Our starting design is a nanobody, a single antibody domain of 112 residues, and it sits across a helical face of its target, with one edge reaching onto a neighboring loop. The target is the rubrerythrin diiron-binding domain-containing protein, from Bacteria. Every structure and every binding outcome I describe is computed; nothing here has been measured.

Here is the target: MHISKEDMKILLKSQQGELDVVLMYKALADVVKDKEDRETFKKLAAEEGHHAAVFHKLTQVNLKPKKKLAIIMPMLYKILGKKRLYPKIAEGEYKAGQNYGPVAEKFPEIESVKNDEIRHGDMVKGLL
And here is the starting binder: EVQLVESGGGLVQAGGSLRLSCVASGITLSDAVMAWYRQPPGNERDWVATIYLTYTFYADSVKGRFTVSRDNAKNTLYLQMNSLEPEDTATYYCWDILDNIWGQGTLVTVSS

Co-folded model of the target and the binder:
């Protein structure tokens, strides 16, 4: 399948974001006090890992996660608490879904990923 | 040194079963986000399954027939393949997604 330069740019950025968020959710799961929150973040890490694999199928490019979110977000949890942090995480998930729109129209496997990002935002907000 | 080594491939008749193994060294599979991929002859690698902790995901084409699992004590990932079809013929790879480490693959041939 031939993928346009514009679509490849979106797919690669999305793949990188999914990988970074896997590390973020793993790190959050290690520090949150509530059991329900911990289990939810473990599940989110697993689902984002699956999303990274879906993007990789299309890009065929091997990327590695960046550690910034995994370092910063646990610190913000301890400083701000869940009431202030989780809405910001949820908005990040909704924005990711919006960003996937153009490629989801062209690549059916991304439609499921896009819908999952909305559900992920709702899952995080649901912990409040 | 980090290595993933697949085994268990072979020739099987349609409707049969096989269990693939992926033995890891240099990493701990219990904390890894792992996938199985397959590459049919003359085609690109295609996603089969993903596992992290107790969470598993499957491609529609294999759902209900394939099961991914992990034995943490043996540091080994498994793919149980049941009700095999000729279109399942491929080289199967395990992949550590976050560390970007691939195994060398194991060939599965499903004859009709």
């Amino acid at each position: 399948m031939h993928i346009s330069k514009e679509d490849m740019k979106i797919l690669l950025k999305s793949q990188q974001g999914e990988l970074d968020v896997v590390l973020m959710y793993k790190a959050l799961a290690d520090v949150v006090k509530d059991k329900e929150d911990r289990e939810t973040f473990k599940k989110l890490a697993a689902e984002e890992g699956h999303h990274a694999a879906v993007f990789h199928k299309l890009t065929q490019v091997n990327l590695k996660p960046k550690k910034k979110l995994a370092i910063i977000m646990p610190m913000l949890y301890k400083i701000l608490g869940k009431k202030r942090l989780y809405p910001k995480i949820a908005e990040g998930e909704y924005k990711a879904g919006q960003n996937y729109g153009p490629v989801a129209e062209k690549f059916p496997e991304i439609e499921s990923v896009k819908n999952d990002e909305i559900r992920h935002g709702d899952m995080v907000k649901g912990l409040l | 040194e980090v290595q993933l080594v697949e085994s268990g491939g072979g020739l099987v008749q349609a409707g049969g079963s096989l269990r693939l193994s992926c033995v890891a060294s240099g990493i701990t599979l219990s904390d890894a986000v792992m996938a199985w991929y397959r590459q049919p002859p003359g085609n690109e690698r295609d996603w089969v399954a993903t596992i992290y902790l107790t969470y598993t995901f499957y491609a529609d084409s294999v759902k209900g027939r394939f099961t991914v699992s992990r034995d943490n004590a043996k540091n080994t990932l498994y793919l149980q393949m049941n009700s095999l079809e000729p279109e399942d013929t491929a080289t199967y790879y395990c992949w550590d997604i976050l560390d970007n480490i691939w195994g060398q693959g194991t060939l599965v041939t499903v004859s009709s």

Residue numbers simply run along each chain, so the binder's numbers won't match the usual antibody schemes.

Let's look at the contacts. In the binder's first loop, CDR1, Asp31 forms a salt bridge with target Lys26, and its backbone hydrogen-bonds to the same lysine. CDR2 covers a helix rich in lysine and alanine: Tyr52 reaches Lys26, Ala45 and Ala46, Leu53 rests against Lys42, Tyr55 lies over Lys42, Lys43 and Ala46, and Phe57 meets Ala46, Glu47 and His50. In CDR3, Trp95 touches His56, Leu98 nestles among Val22, Leu23, Lys26 and Pro65, and Asn100 meets Asn62 in the target's loop. The framework helps too, with Asp46 in a salt bridge to Lys57. This design is our first baseline.

The first candidate carries Y55W, in CDR2. In the baseline, the Tyr55 side chain hydrogen-bonds to the backbone of target Glu39 and lies against Lys42, Lys43 and Ala46. With mutant Y55W, target binding is predicted to be enhanced, by a plain margin. Trp55 keeps the two lysines and the alanine but gives up the hydrogen bond. The larger aromatic surface over the lysine side chains probably makes up for that loss. Y55W joins the baseline.

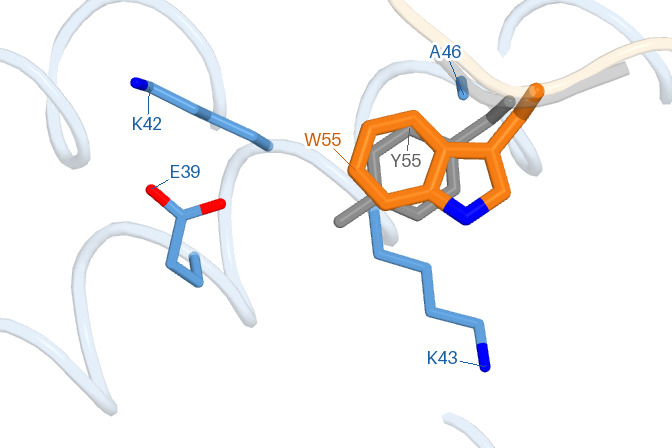
Close-up of Y55W, with the old side chain gray, the new one orange, and target residues Glu39, Lys42, Lys43 and Ala46 blue. Only one of the repeated predictions is pictured each time, with dashes for its possible hydrogen bonds; the text follows the consensus of the predictions, so the two can differ.

Now two substitutions in CDR3, I97F and N100E. Ile97 only grazes Leu19, Gly49, Ala53 and Leu63 of the target, while Asn100 sits against Asn62 and Lys64. It is I97F with N100E whose consequences we look at here, and predicted binding worsens by a large margin. The model doesn't settle on a placement we can trust, so there are no new contacts to read. Both new side chains are bulkier, which may be hard to accommodate, but the pair can't be separated. The baseline stays.

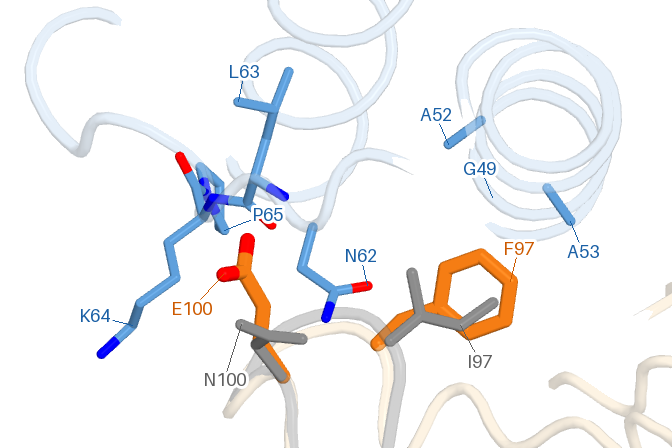
Close-up of I97F and N100E, the variant laid onto the earlier design's pose, with target residues Gly49, Ala52, Ala53, Asn62, Leu63, Lys64 and Pro65.

Staying in CDR3, we take L98F. Leu98 is a greasy contact, touching Val22, Lys26 and Pro65 of the target. L98F likely makes the binder, relative to the baseline, a much looser one, again by prediction. The modelled position is too uncertain to assign contacts to Phe98. One reasonable inference is that a compact side chain suits this spot and a bulky ring does not. Leu98 remains.

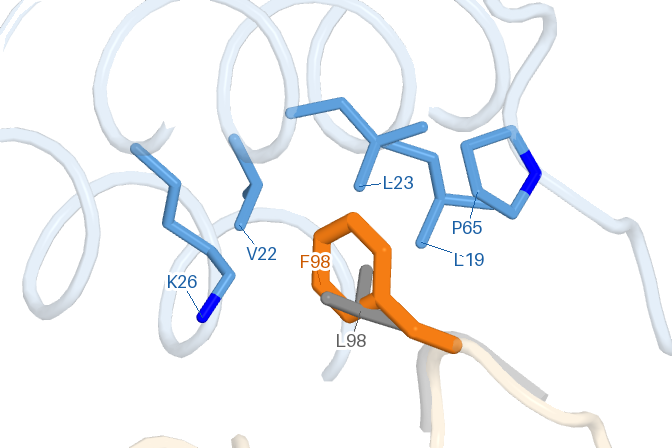
Close-up of L98F, the variant laid onto the earlier design's pose, with target residues Leu19, Val22, Leu23, Lys26 and Pro65.

The next candidate pairs L53I in CDR2 with W95Y in CDR3. Leu53 leans on target Lys42, and Trp95 on target His56. The sequence containing L53I and W95Y is predicted to bind the target more tightly, and the gain is plain. Yet Ile53 still touches Lys42 and Tyr95 still touches His56, while the hydrogen bond from the binder's Tyr37 side chain to the backbone of Ala53 disappears. So the contacts don't explain the gain, and we can't say which substitution supplies it. Both are carried forward.

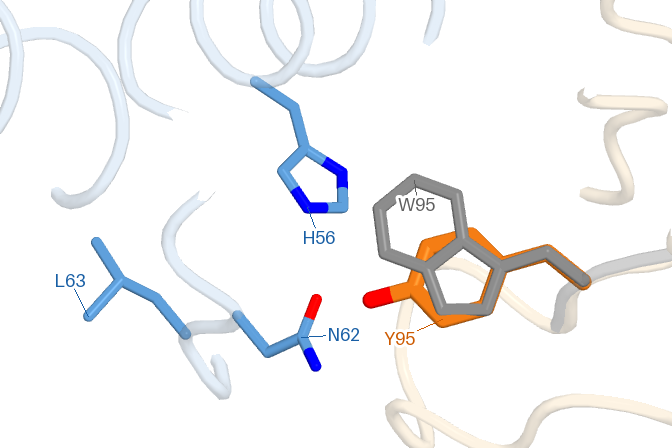
Close-up of W95Y, with target residues His56, Asn62 and Leu63.

Back in CDR2, the substitutions are W55Y and F57W. Trp55 covers Lys42, Lys43 and Ala46; Phe57, two residues along, meets Ala46, Glu47 and His50. Binding after W55Y and F57W is predicted to be far worse than that of the baseline. Tyr55 loses Lys42, Trp57 keeps all three of its neighbors, and the framework's Trp47 picks up Lys57. Giving back the larger ring at 55 may account for part of the drop, but F57W could matter as well. Neither is kept.

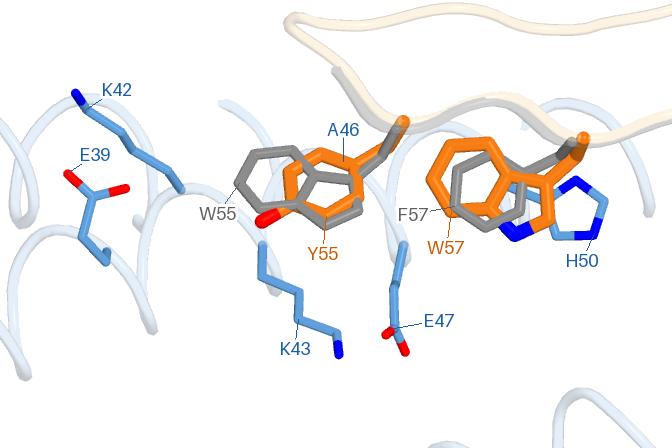
Close-up of F57W and W55Y, with target residues Glu39, Lys42, Lys43, Ala46, Glu47 and His50.

What about position 57 on its own? This candidate has F57M, swapping an aromatic ring for a flexible, greasy chain. Phe57 starts with Ala46, Glu47 and His50 around it. With mutant F57M, target binding is predicted to be strongly diminished. Met57 holds on to Ala46 and His50 but not Glu47, and Tyr95 over in CDR3 no longer touches His56. The missing aromatic ring is a plausible cause. Phe57 stays in the baseline.

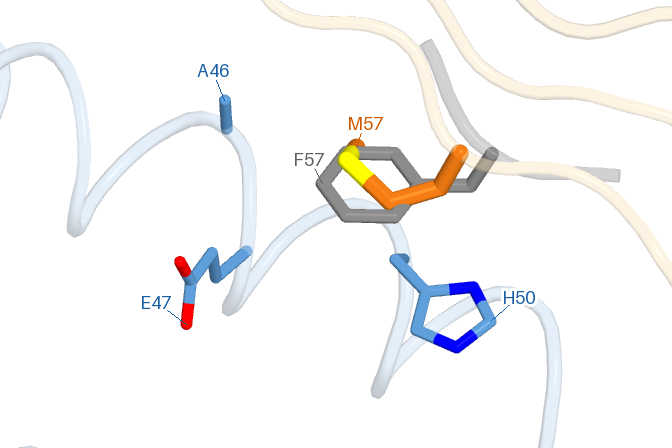
Close-up of F57M, with target residues Ala46, Glu47 and His50.

We return to CDR3 for N100D, which is nearly the same size but trades a neutral amide for a negative charge. Asn100 touches Asn62 and Lys64 on the target's loop. It is N100D whose consequences are at issue, and predicted binding worsens greatly. The binder settles in a different pose, in which Asp100 finds no lasting contact with the target. You might have expected a negative charge to like Lys64; the neutral amide seems to matter more here. The baseline keeps Asn100.

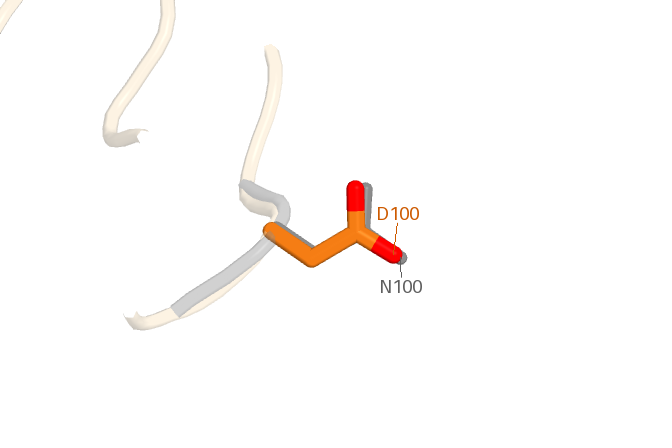
Close-up of N100D, the old binder laid onto the new pose, where no target residue is close enough to be drawn.

Charge comes up again with W55E, paired with D99N in CDR3. Trp55 lies across Lys42, Lys43 and Ala46, and Asp99 has only a light touch on Lys64. W55E with D99N likely makes the binder, relative to the baseline, far looser in the model's estimate. No dependable placement comes out, so the new contacts stay unknown. Glu might be expected to attract those lysines, but any such attraction evidently doesn't rescue this pair, perhaps because the broad aromatic surface is gone. We can't assign the loss to one substitution, and both are dropped.

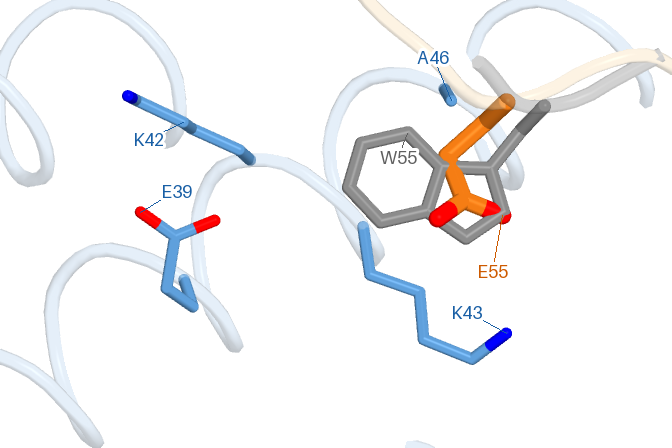
Close-up of W55E, with target residues Glu39, Lys42, Lys43 and Ala46.

Position 57 again, now F57I, a branched and greasy side chain. The residue it replaces, Phe57, contacts Ala46, Glu47 and His50. The sequence containing F57I is predicted to bind the target much more loosely. Ile57 keeps Glu47 and His50 and loses Ala46. Elsewhere, Tyr52 drops its hydrogen bond to Lys26, and Tyr95 drops His56. As with methionine, what goes missing is the aromatic ring, and that may be what counts. The baseline is unchanged.

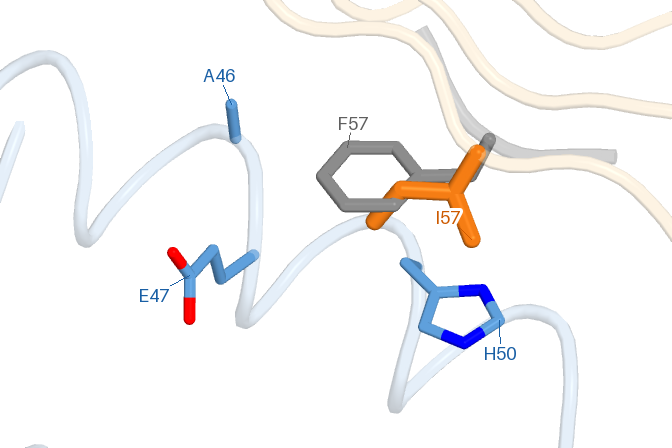
Close-up of F57I, with target residues Ala46, Glu47 and His50.

In CDR1 we have D31W. In the current baseline, Asp31 meets target Lys26 through a backbone hydrogen bond. Binding after D31W is predicted to be far worse than that of the baseline. And yet Trp31 makes the very same backbone hydrogen bond to Lys26. The listed contact therefore can't explain the loss; removing a negative charge beside a lysine is a likely contributor. Asp31 stays.

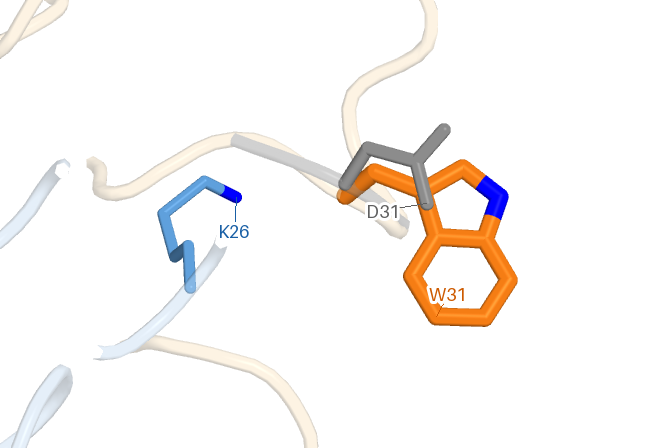
Close-up of D31W, with target residue Lys26.

Here is one more substitution at 57: F57H, which keeps an aromatic ring but makes it smaller and polar. Phe57, remember, sits against Ala46, Glu47 and His50. With mutant F57H, target binding is predicted to be enhanced, by a plain margin. His57 keeps Glu47 and His50 and lets go of Ala46, just as isoleucine did, so losing Ala46 is not decisive in itself. The Tyr37 side chain regains its hydrogen bond to the backbone of Ala53, and Thr50 now touches His50. A polar ring probably suits this partly polar surface. F57H enters the baseline.

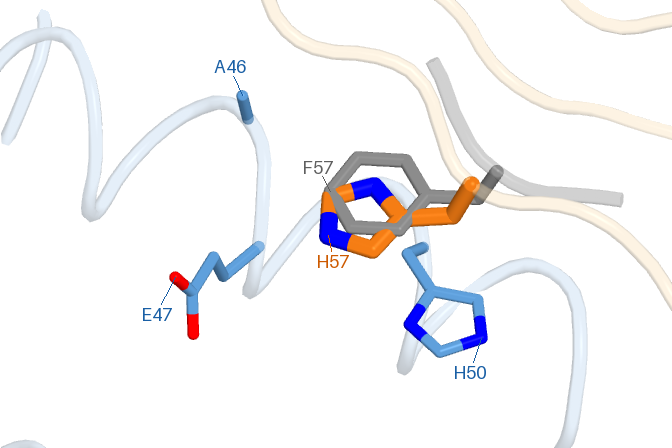
Close-up of F57H, with target residues Ala46, Glu47 and His50.

Now W55Q, a single substitution in CDR2. Trp55 still spans Lys42, Lys43 and Ala46 in the new baseline. It is W55Q whose consequences we follow, and predicted binding worsens by a wide margin. The model can't place this binder reliably, so we have no contacts for Gln55. Glutamine is polar but has no ring to spread over the lysine side chains, and that is the likeliest reason. Trp55 holds its place.

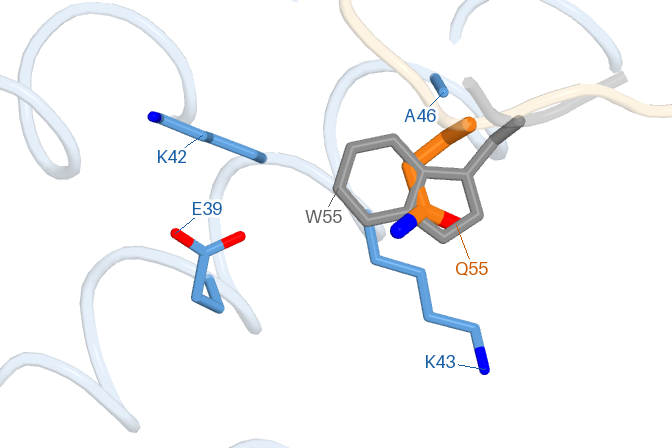
Close-up of W55Q, with target residues Glu39, Lys42, Lys43 and Ala46.

The CDR3 candidate N100Q keeps the amide and lengthens the side chain. Asn100 touches Asn62 and Lys64. N100Q likely makes the binder, relative to the baseline, much looser, as the model sees it. Gln100 stays near Asn62, trades Lys64 for Leu63, and its side chain even gains a hydrogen bond to the Leu63 backbone. An extra hydrogen bond, then, doesn't guarantee a better prediction. The added length may simply suit this spot poorly. We keep Asn100.

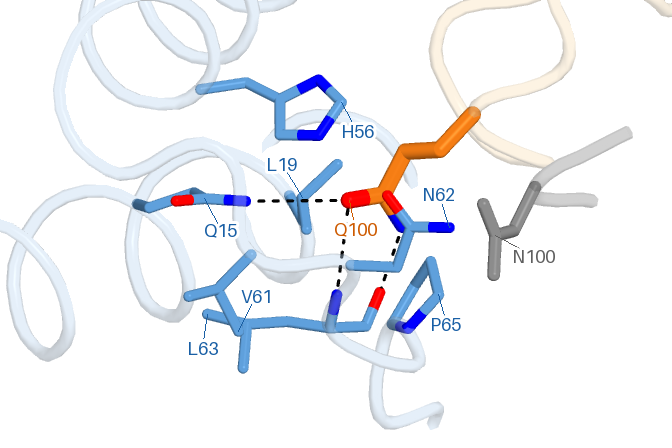
Close-up of N100Q, with target residues Gln15, Leu19, His56, Val61, Asn62, Leu63 and Pro65.

This candidate puts the phenylalanine back with H57F and adds I97V in CDR3. His57 contacts Glu47 and His50; Ile97 lightly brushes Leu19, Gly49, Ala53 and Leu63. The sequence containing H57F and I97V is predicted to bind the target far more loosely. Phe57 recovers Ala46, but Tyr37 loses its hydrogen bond to the Ala53 backbone and Thr50 loses His50. Val97 grazes only Leu19. Losing the polar ring may contribute, and so may the smaller side chain at 97; the pair doesn't tell us how much each matters. Neither goes forward.

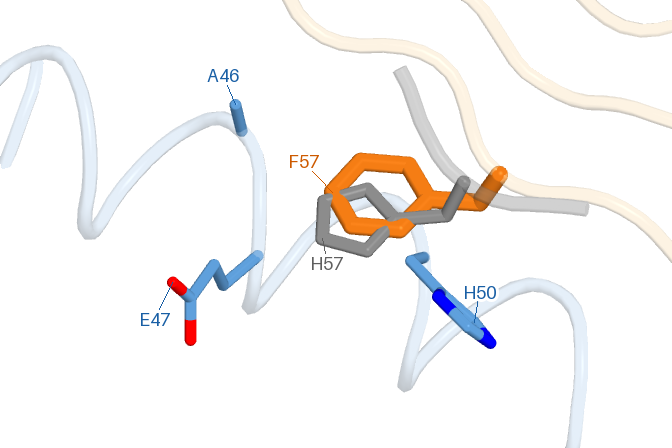
Close-up of H57F, with target residues Ala46, Glu47 and His50.

Over to Y52W, near the middle of the CDR2 contact. Tyr52 hydrogen-bonds to target Lys26 and lies against Lys26, Lys42, Ala45 and Ala46. Binding after Y52W is predicted to be far worse than that of the baseline. There is no trustworthy placement to show what Trp52 touches. Tryptophan is aromatic too, but it is larger and lacks tyrosine's hydroxyl, so size, the lost hydroxyl, or both may be to blame. Tyr52 stays.

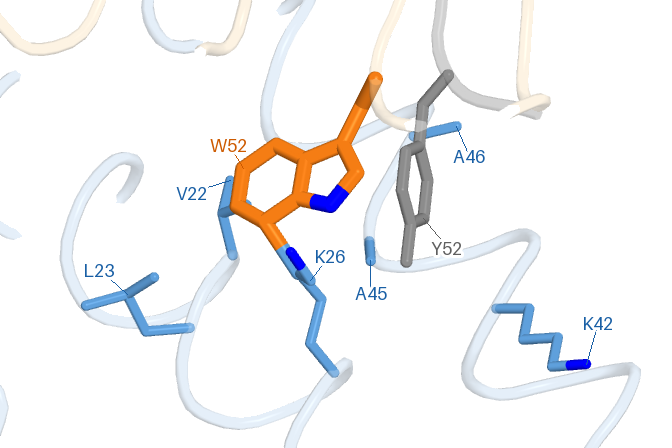
Close-up of Y52W, with target residues Val22, Leu23, Lys26, Lys42, Ala45 and Ala46.

Next come H57R and N100G together. His57 touches Glu47 and His50, and Asn100 touches Asn62 and Lys64. With H57R and N100G, target binding is predicted to be severely diminished. Arg57 keeps only His50, even though a positive charge might be expected to favor Glu47. Gly100 has just a faint contact with Asn62, and Thr50 loses His50. Glycine has no side chain to fill asparagine's role, which may be part of it, but the two changes remain entangled. The baseline stands.

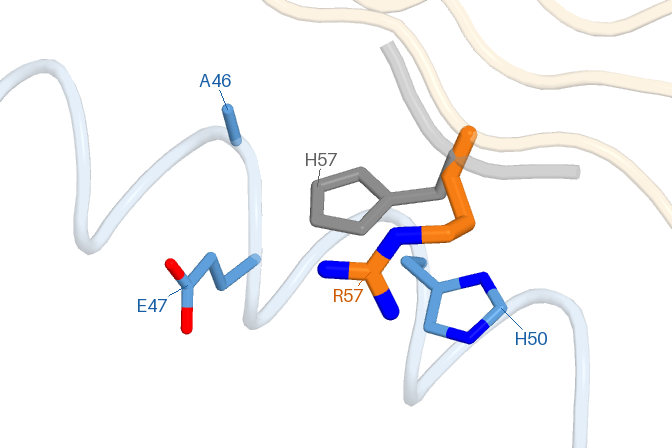
Close-up of H57R, with target residues Ala46, Glu47 and His50.

And W55V, which puts a small, branched side chain where Trp55 covers Lys42, Lys43 and Ala46. It is W55V whose consequences are reported here, and predicted binding worsens, again by a large amount. The modelled placement is too unsure to give contacts for Val55. Valine is greasy but small and has no ring, so it probably can't cover the lysines as tryptophan does. The baseline keeps Trp55.

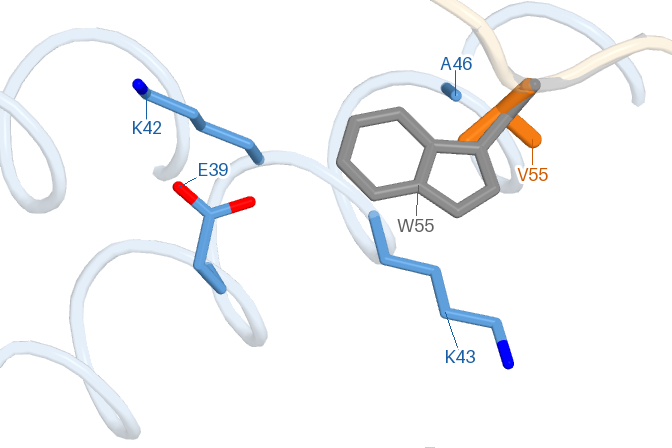
Close-up of W55V, the variant laid onto the earlier design's pose, with target residues Glu39, Lys42, Lys43 and Ala46.

So the overall best candidate is the baseline we now hold, which differs from the starting design by L53I, Y55W, F57H and W95Y. It is predicted to bind far more tightly than the start.

Here is its sequence: EVQLVESGGGLVQAGGSLRLSCVASGITLSDAVMAWYRQPPGNERDWVATIYITWTHYADSVKGRFTVSRDNAKNTLYLQMNSLEPEDTATYYCYDILDNIWGQGTLVTVSS

In its modelled interface, which the computation places with confidence, Trp55 spans Lys42, Lys43 and Ala46, His57 meets Glu47 and His50, and Tyr95 touches His56. Around them, Tyr37 hydrogen-bonds to His56 and to the backbone of Ala53, and Asp46 keeps its salt bridge to Lys57.

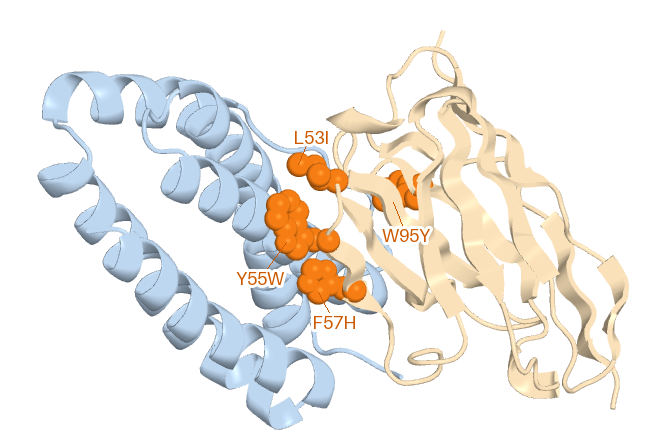
The whole final complex, with the target pale blue, the binder pale orange, and the side chains that differ from the start shown as orange spheres.

What does this target want from a binder? Over the lysines at 42 and 43, the predictions favor a broad aromatic side chain at binder position 55, with tryptophan ahead of tyrosine. Glutamine and valine each fare much worse there, and glutamate does too, though it was tried only alongside another change.

At 57, facing Glu47 and His50, they favor an aromatic ring, and a polar one most of all. Methionine and isoleucine are best avoided; the doubts about tryptophan and arginine come from paired changes. At 52, tyrosine is favored over tryptophan beside Lys26, and at 31, aspartate over tryptophan near that same lysine.

In CDR3, the predictions favor leucine over phenylalanine at 98, among Val22, Leu23, Lys26 and Pro65. At 100, by Asn62 and Lys64, they favor asparagine itself: adding a charge or lengthening the chain is costly even as a single change. Isoleucine at 53 and tyrosine at 95 are favored only as a pair, and position 97 was never tested alone, so hold those lessons loosely.

The broader advice is to match ring, size and polarity to each spot, and not to count on an opposite charge or one extra hydrogen bond to make up for a poor fit.